# Swaps in a minibinder against a polymer-forming cytoskeletal protein

Target, a polymer-forming cytoskeletal protein from Gammaproteobacteria: MFDKSKKEPEKKAAAPAAKSSAPASKPASVSNSGQTTTIGASINLNGELKGNEDLLIQGQVEGNIFLKEHNLTIGEQGKIKANAFAKTITVRGELTGDLNGLDKVTITSTGRVRGNIIAPKVILEEGATFKGSIDMDAKAGKPAAQPASAKSA

Starting binder, 71 residues: SPPRQTLIFERPGNPPLVFEIPADVSEAEARRRMREFLEAYRRQPRPSARLLAAMRALFRNILERIRARNQ

Folding the sequences together gives this model.
């Protein structure tokens, strides 16, 4: 027997629209419930990540990441040693490797990137750290057909 | 129309600083636009020396790429 009626329904008369969806309505926050993969902070992955959905990485990934028309976000806890290809790439944590963003690459204020960035638009928030090369003029509309040969960075 | 190349410096509580050049820009024109952008930033009331240094470093990197491609 649930008694939502005793839950001050009058006071919460607007609650019907705010109740179960009251908690800041997750749809208003991200809305990626069906097409976002999250890799938690305790997870270590080694290999290739391929997908056709947005990816949020909060753990460690080594290898290659390929998200054709989707967004890659590296959270503040993320530590990535990988070559990444995506439509947009946002780095809030650490990334070592080559980044190929079809549309843009963003390094947020907590982001630390080492390696080569290839994107037509590069956004640096104040506080971001970048070491390496930026190529905004190369093949911006075309994915890197092959990852750069192993580099002796 | 060649694609645009955009570099954006975001600052909390301030409008973003946007630098754009055409993809086919010559080295000379890129240098001129970079100089004008740095000069315009220096005229603001309180320019950050740290941000200026970051701008110069990135501009040098971009210029080296332009020079290598056209040579």

The site covers strands and loops from about Asn116 to Asp137 of the target. The binder's first strand pairs, backbone to backbone, with target Pro120, Val122, Leu124 and Glu126, while its second helix lies against the stretch from Phe130 to Met136. Throughout, residues numbered above 100 are the target's and the rest are the binder's.

All structures and binding changes here come from a computational model, not from measurement. Each step alters the parent, meaning the best design so far, and swaps carry forward only when they improve on it.

## Ala54→Gln + Ala57→Met

Both alanines sit in the binder's second helix, and neither keeps a consistent contact with the target. Engineered into the parent, the pair is predicted to tighten binding, and both swaps carry forward.

Gln54 grazes target Leu124, Ala128 and Phe130, while Met57 finds no lasting partner. The longer reach at position 54 may help, but this step cannot separate the two swaps.

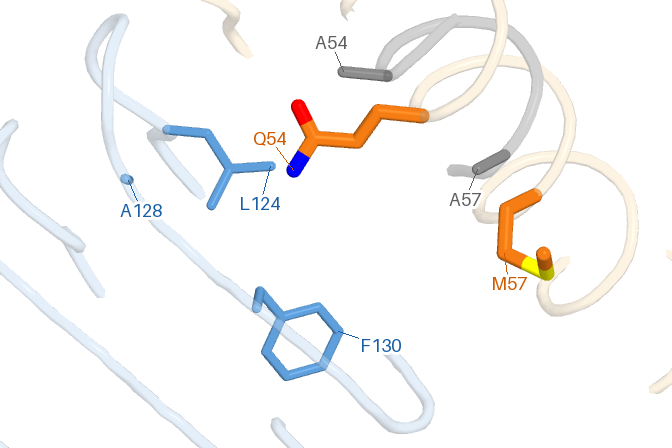
Ala54→Gln + Ala57→Met, with old side chains in gray, new ones in orange, and target Leu124, Ala128 and Phe130 in blue. Here and below, any dashes link polar atoms that lie close in one sampled model; the text goes by what most predictions agree on, which may be fewer bonds.

## Glu10→Ile

Glu10, in the first strand, makes backbone hydrogen bonds with target Leu124 and Glu126. Its side chain rests on Ile123 and on Glu125, which is also negative. The computed call on isoleucine is no real difference, so the parent stands.

Ile10 keeps the packing and backbone bonds. Nearby, binder Arg11 gains a salt bridge to Glu126 as Pro12 loses touch with it. Removing the like charge is apparently not enough by itself.

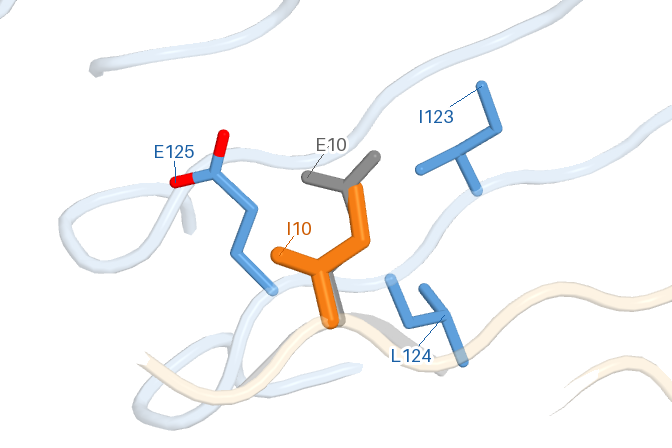
Glu10→Ile beside target Ile123, Leu124 and Glu125.

## Leu7→Lys

Leu7, in the first strand, lies against target Val122 and Met136. Within the binder, the change to lysine greatly decreases predicted affinity.

The model cannot place this variant reliably, so its contacts are unknown. A plausible cause is the cost of burying a charge among hydrophobic side chains.

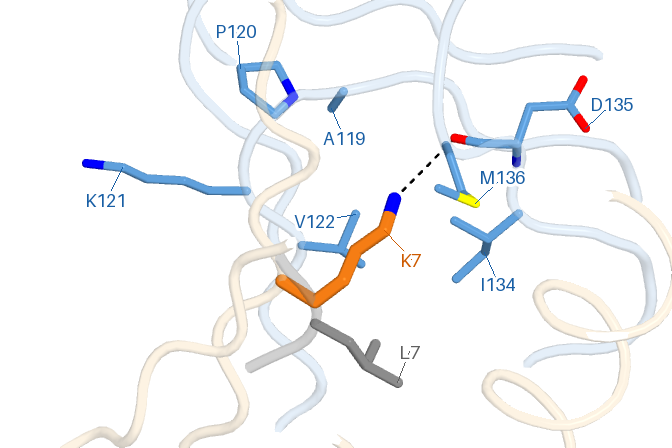
Leu7→Lys with target residues including Val122, Ile134 and Met136.

## Glu10→Lys

The parent still has Glu10 lying across target Ile123 and close to the acidic Glu125. The change to lysine is predicted to help binding, and Lys10 joins the parent.

Lysine retains the same packing partners and backbone bonds. Its long aliphatic stem probably covers Ile123 while its positive tip suits the acidic surroundings, although no salt bridge appears. That would explain why it gains where uncharged isoleucine does not.

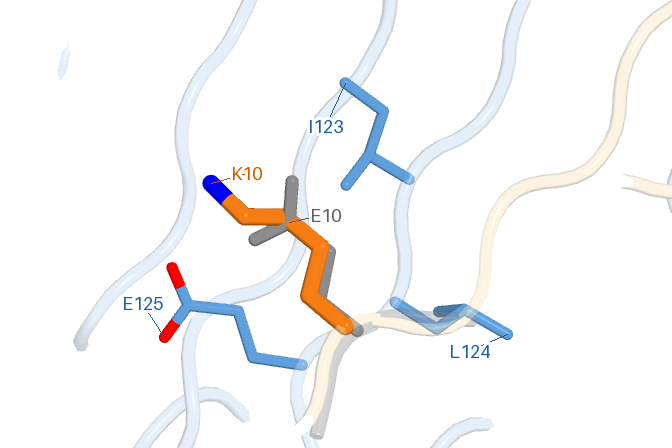
Glu10→Lys beside target Ile123, Leu124 and Glu125.

## Ile8→His + Lys10→Arg

Ile8 pairs its backbone with target Val122 and Leu124 and sets its side chain against Lys121 and Ile123. Lys10 covers Ile123 and Glu125 from the same face of the strand. Introducing both swaps lowers the modelled affinity.

Both new residues keep their predecessors' partners, so the contacts do not explain the loss. Histidine may be a poorer strand residue than isoleucine, but arginine could also contribute.

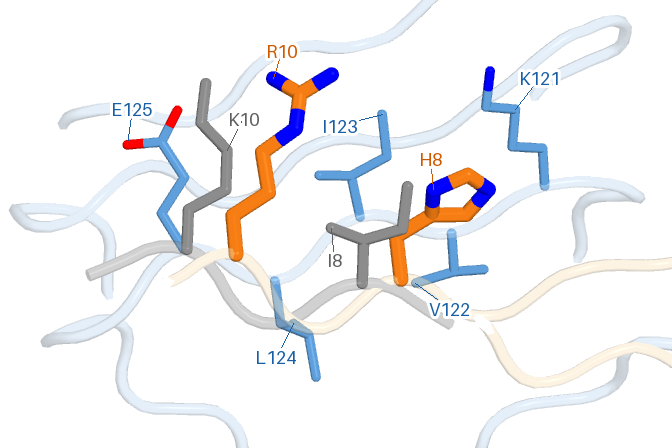
Ile8→His + Lys10→Arg along the target strand from Lys121 to Glu125.

## Gln5→Ile

Gln5, early in the first strand, hydrogen-bonds to the backbone of target Met136 and touches Met136 and Asp137. The isoleucine variant is expected to bind about as well as the parent, which keeps Gln5.

Ile5 contacts only Met136, and its side chain cannot form the hydrogen bond. In this pose, hydrophobic contact may make up for it.

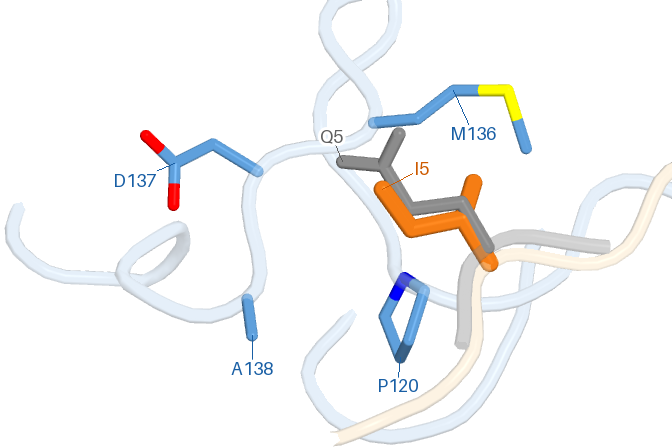
Gln5→Ile near target Pro120, Met136, Asp137 and Ala138.

## Asn61→Tyr

Asn61 reaches from the second helix to hydrogen-bond with the backbone of target Gly132. Built into the parent, tyrosine loosens predicted binding by a large margin.

The ring leans on Gly132 and Ser133, but the hydrogen bond is gone. Exposed loop backbone probably suits a short amide better than a bulky aromatic group.

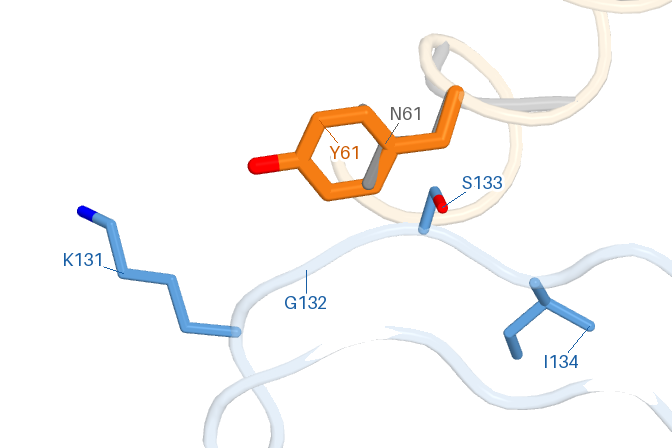
Asn61→Tyr near target Lys131 to Ile134, with the old binder laid onto the new pose.

## Lys10→His

Lys10 spans target Ile123 and Glu125 while its backbone pairs with Leu124 and Glu126. For histidine, the computed call is much worse.

His10 keeps the pairing and the Glu125 contact but loses Ile123. Gains elsewhere, including a salt bridge from binder Arg11 to Glu126, do not compensate. Shorter and mostly neutral, histidine likely supplies neither the reach nor the charge of lysine.

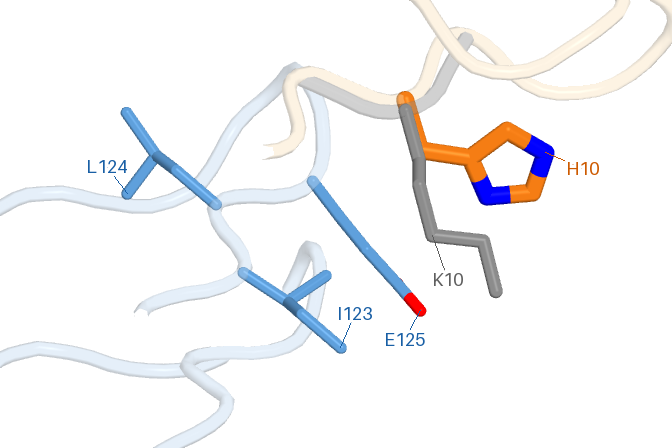
Lys10→His beside target Ile123, Leu124 and Glu125.

## Ile8→Lys

Ile8 sits in the middle of the paired strand, against target Lys121 and Ile123. Changing it to lysine sharply decreases the binder's predicted affinity.

Lys8 holds the backbone bonds and the Ile123 contact but no longer rests on Lys121. The positive side chains may avoid each other, and the strand also loses a β-branched residue that favors its extended shape.

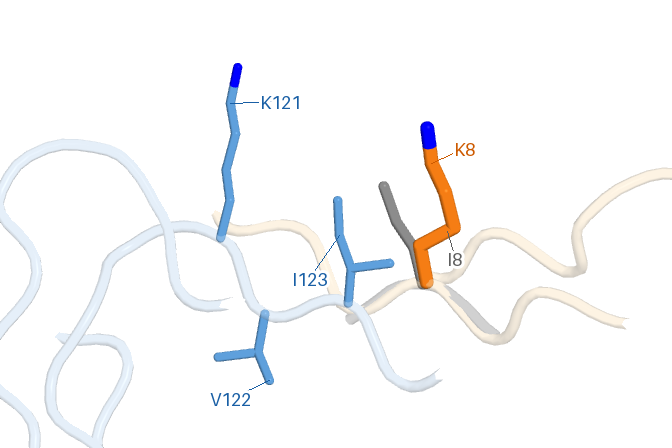
Ile8→Lys opposite target Lys121, Val122 and Ile123.

## Leu58→Ala + Arg65→Glu

On the second helix, Leu58 nestles against target Phe130 and Ile134, and Arg65 forms a salt bridge with Asp135. The combined change hurts binding in the model.

Ala58 only brushes Leu124 and Ile134. Glu65 touches Ser133 and Asp135, placing acid beside acid. Lost hydrophobic bulk and charge repulsion are both plausible causes, and new hydrogen bonds from binder Ser48 and Gln54 do not rescue the pair.

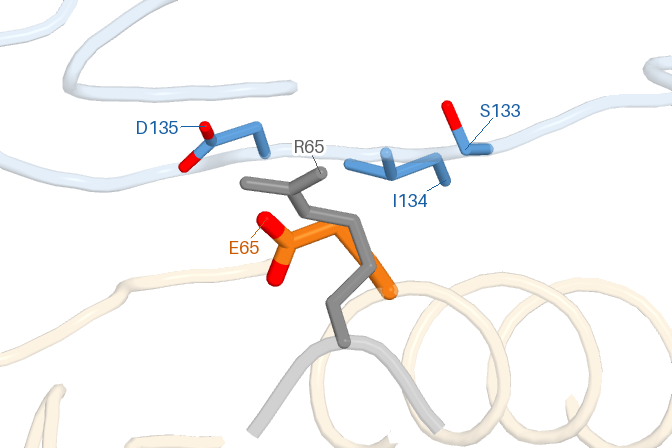
Arg65→Glu with target Ser133, Ile134 and Asp135.

## Lys10→Asp

Lys10 lays its side chain over target Ile123 and Glu125. Introducing aspartate lowers the computed affinity steeply.

The backbone bonds survive, but Asp10 loses Ile123 and brings a negative charge up against Glu125. Like histidine, it seems too short in its nonpolar portion to cover Ile123, which even the original glutamate manages.

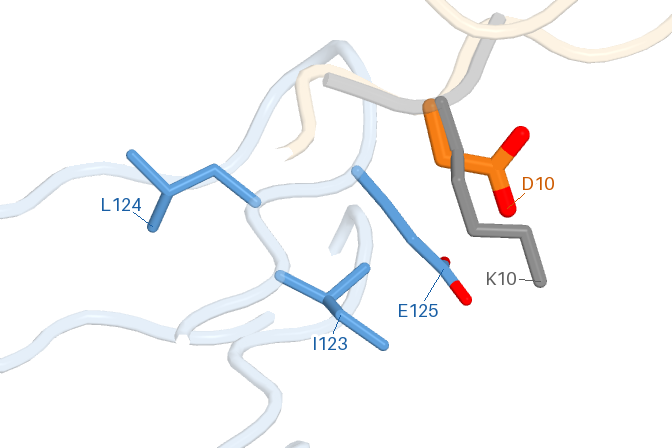
Lys10→Asp beside target Ile123, Leu124 and Glu125.

## Arg11→His

Arg11, in the loop after the first strand, makes only glancing contact with target Glu126. The histidine variant is expected to bind far less avidly than the parent.

His11 also just skims Glu126, and binder Ser48 gains a hydrogen bond to it, so the contacts leave the drop unexplained. Longer-range attraction between arginine and the acidic patch is one possibility.

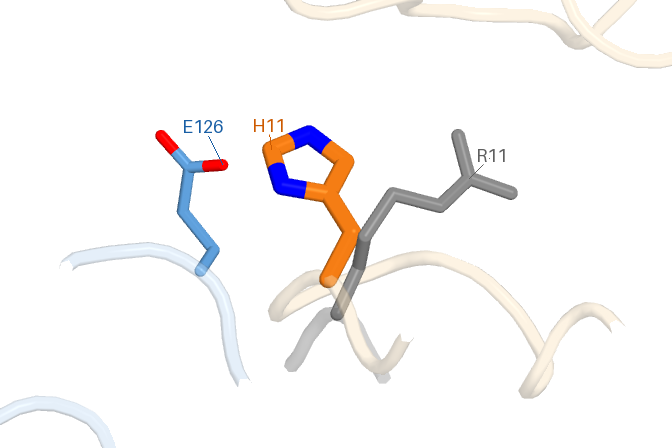
Arg11→His near target Glu126.

## Leu7→Ile

In the current parent, Leu7 contacts target Val122 and Leu124. Engineered into that parent, isoleucine is predicted to tighten binding greatly, and it carries forward.

The pose shifts, and Ile7 now meets Ile134. Binder Gln5 gives up its bond to the Met136 backbone and its contact with Asp137, instead bonding to the backbone of Ala119 and Pro120 and touching Ile134. Isoleucine keeps the position hydrophobic while adding β-branching, and the benefit may come from reseating the strand as much as from the side chain's own contact.

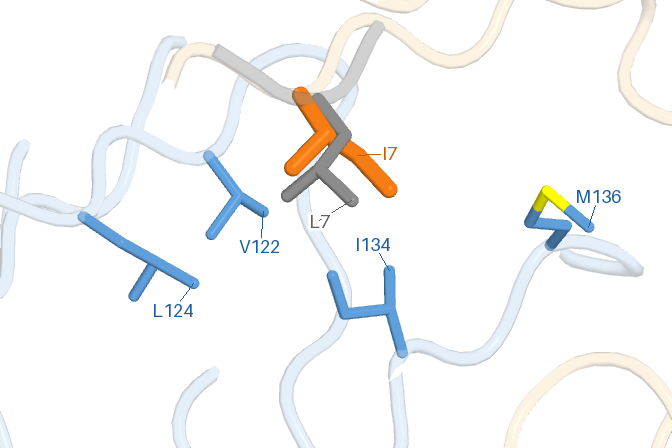
Leu7→Ile among target Val122, Leu124, Ile134 and Met136.

## Ala23→Val + Ile66→Tyr

Ala23, in a binder loop, and Ile66, in the second helix, both touch target Met136. The predicted call on the pair is about even, and neither swap is kept.

Both larger residues still meet Met136, and Val23 also reaches Ala138, while binder Asn61 loses its packing against Gly132. This edge seems to have room for extra bulk without rewarding it.

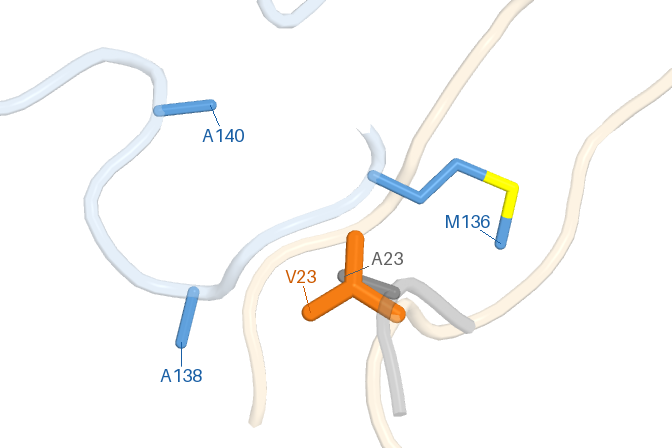
Ala23→Val near target Met136, Ala138 and Ala140.

## Gln5→Phe

Gln5 now hydrogen-bonds to the backbone of target Ala119 and Pro120 and lies against Ile134 and Met136. Within the binder, the change to phenylalanine decreases modelled affinity.

Phe5 touches Pro120 and Met136 without those bonds, and binder Ile7, Ala23 and Asn61 also lose packing. The ring probably unsettles its neighbors while removing a useful amide. The neutral result for isoleucine belongs to the earlier pose, where Gln5 has different partners.

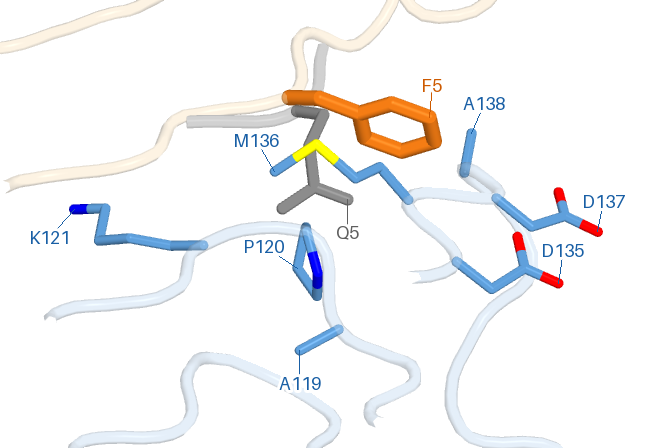
Gln5→Phe with target residues including Ala119, Pro120 and Met136.

## Gln5→Leu + Asn61→Met

Both binder amides bond to target backbone, Gln5 at Ala119 and Pro120 and Asn61 at Gly132. Asn61 also engages Ser133. Replacing them together is predicted to hurt binding.

Leu5 stays against Ile134 and Met136, Met61 lies along Phe130, Lys131 and Gly132, and binder Ile7 trades Ile134 for Val122. Nonpolar contact apparently fails to repay the lost hydrogen bonds, though each swap's share is unknown.

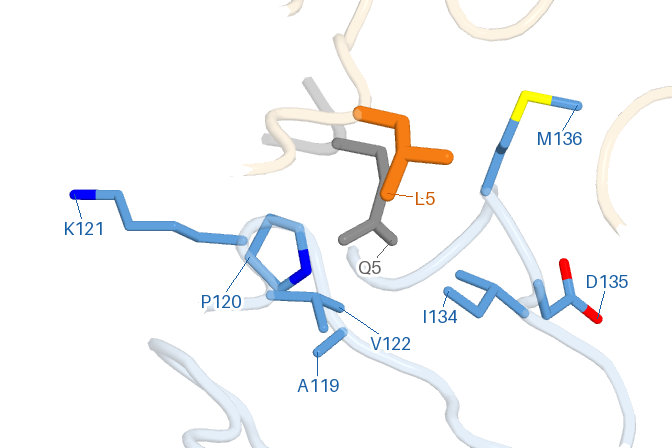
Gln5→Leu with target residues including Ala119, Pro120, Ile134 and Met136.

## Thr6→Arg + Ala23→Phe

Thr6 pairs its backbone with target Pro120 and Val122 and rests on Lys121, while Ala23 touches Met136. Introducing both swaps leaves predicted affinity about level, so the parent is unchanged.

Arg6 keeps those contacts but puts a positive charge near Lys121. Phe23 meets Pro120 instead of Met136, and binder Arg65 comes away from Ser133. Either both swaps are tolerated or their effects cancel.

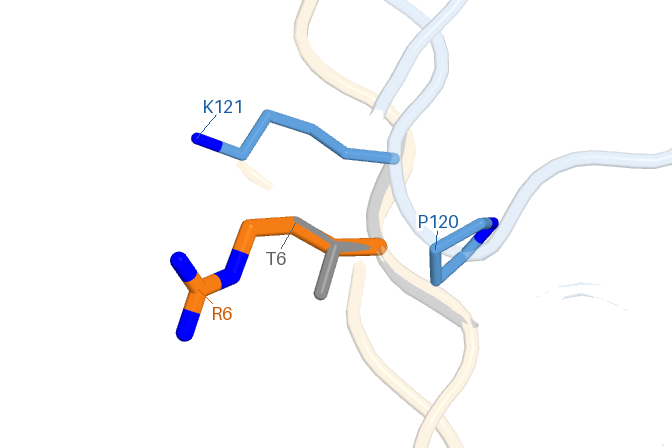
Thr6→Arg beside target Pro120 and Lys121.

## Arg50→Tyr + Gln54→Thr

In the second helix, Arg50 has no persistent target partner, whereas Gln54 hydrogen-bonds to the backbone of target Ala128. The double variant is expected to bind much less avidly than the parent.

Tyr50 grazes Ala128 and Thr129, and Thr54 makes no stable contact. Farther off, binder Gln5 loses its bonds to Ala119 and Pro120, and Ile21 leaves Met136. Threonine is probably too short to reach the loop, but the swap at position 50 may matter too.

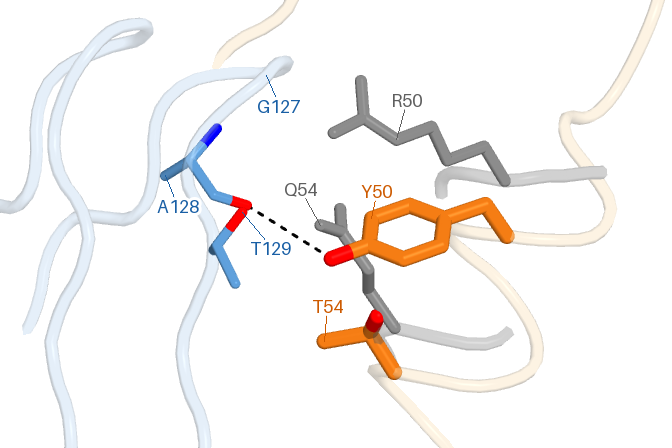
Arg50→Tyr + Gln54→Thr near target Gly127, Ala128 and Thr129.

## Leu58→Ile

Leu58 sits on the helix face that meets target Phe130 and Ile134. Placed in the parent, isoleucine loosens computed binding greatly.

Ile58 touches the same residues, but contacts change around it. Binder Arg50, Gln54 and Met57 gain interactions at Thr129 and Phe130, while Gln5 loses its bond to Pro120, Thr6 leaves Lys121 and Ala23 leaves Met136. β-branching is less comfortable in a helix and may tilt the binder, though the local contacts alone do not explain so large a loss.

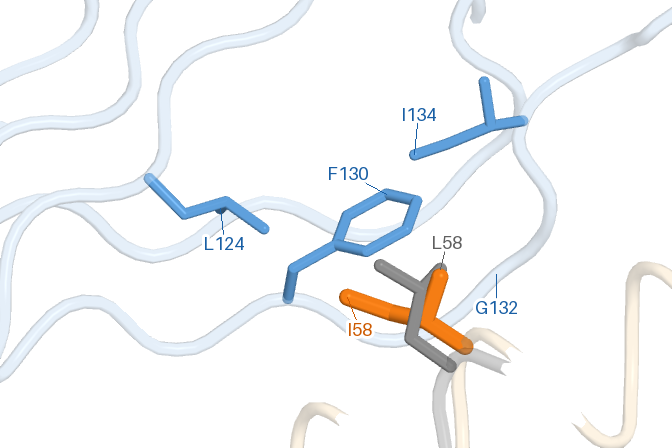
Leu58→Ile among target Leu124, Phe130, Gly132 and Ile134.

## Leu7→Ile + Glu10→Lys + Ala54→Gln + Ala57→Met

The best design overall carries these four swaps. It is predicted to bind far better than the starting binder, and its interface is modelled with confidence.

Final sequence: SPPRQTIIFKRPGNPPLVFEIPADVSEAEARRRMREFLEAYRRQPRPSARLLAQMRMLFRNILERIRARNQ

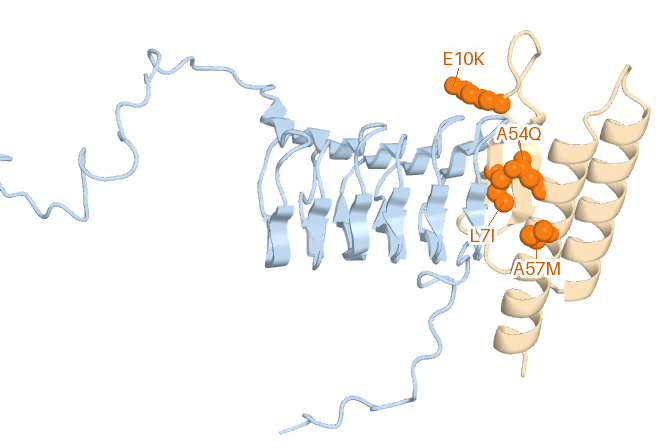
The whole final complex, with the target in pale blue, the binder in pale orange, and side chains that differ from the start as orange spheres.

## What the target wants from a binder

The predictions favor a binder strand paired with target Pro120 through Glu126, but variants that keep the pairing can still fare badly, so side chains matter. They favor isoleucine at position 7, facing Ile134, and at position 8, over Lys121 and Ile123. Position 10 does best with lysine, which covers Ile123 and brings positive charge toward Glu125. In the final pose, Gln5 is preferred as a hydrogen-bonding partner for target backbone, and Arg11 is worth keeping despite its slight contact.

On the helix, the predictions favor leucine at 58 against Phe130 and Ile134, and a small amide at 61 for the Gly132 backbone. Gln54 near Ala128 and Arg65 opposite Asp135 also look useful, although that evidence comes from paired swaps. Positions 6, 23 and 66 appear more permissive in the combinations tried.

The predictions argue against lysine at 7 or 8, histidine or aspartate at 10, histidine at 11, and aromatic rings in place of the amides at 5 and 61. Shape counts as well as hydrophobicity: exchanging leucine for isoleucine is strongly favored at strand position 7 and strongly disfavored at helix position 58.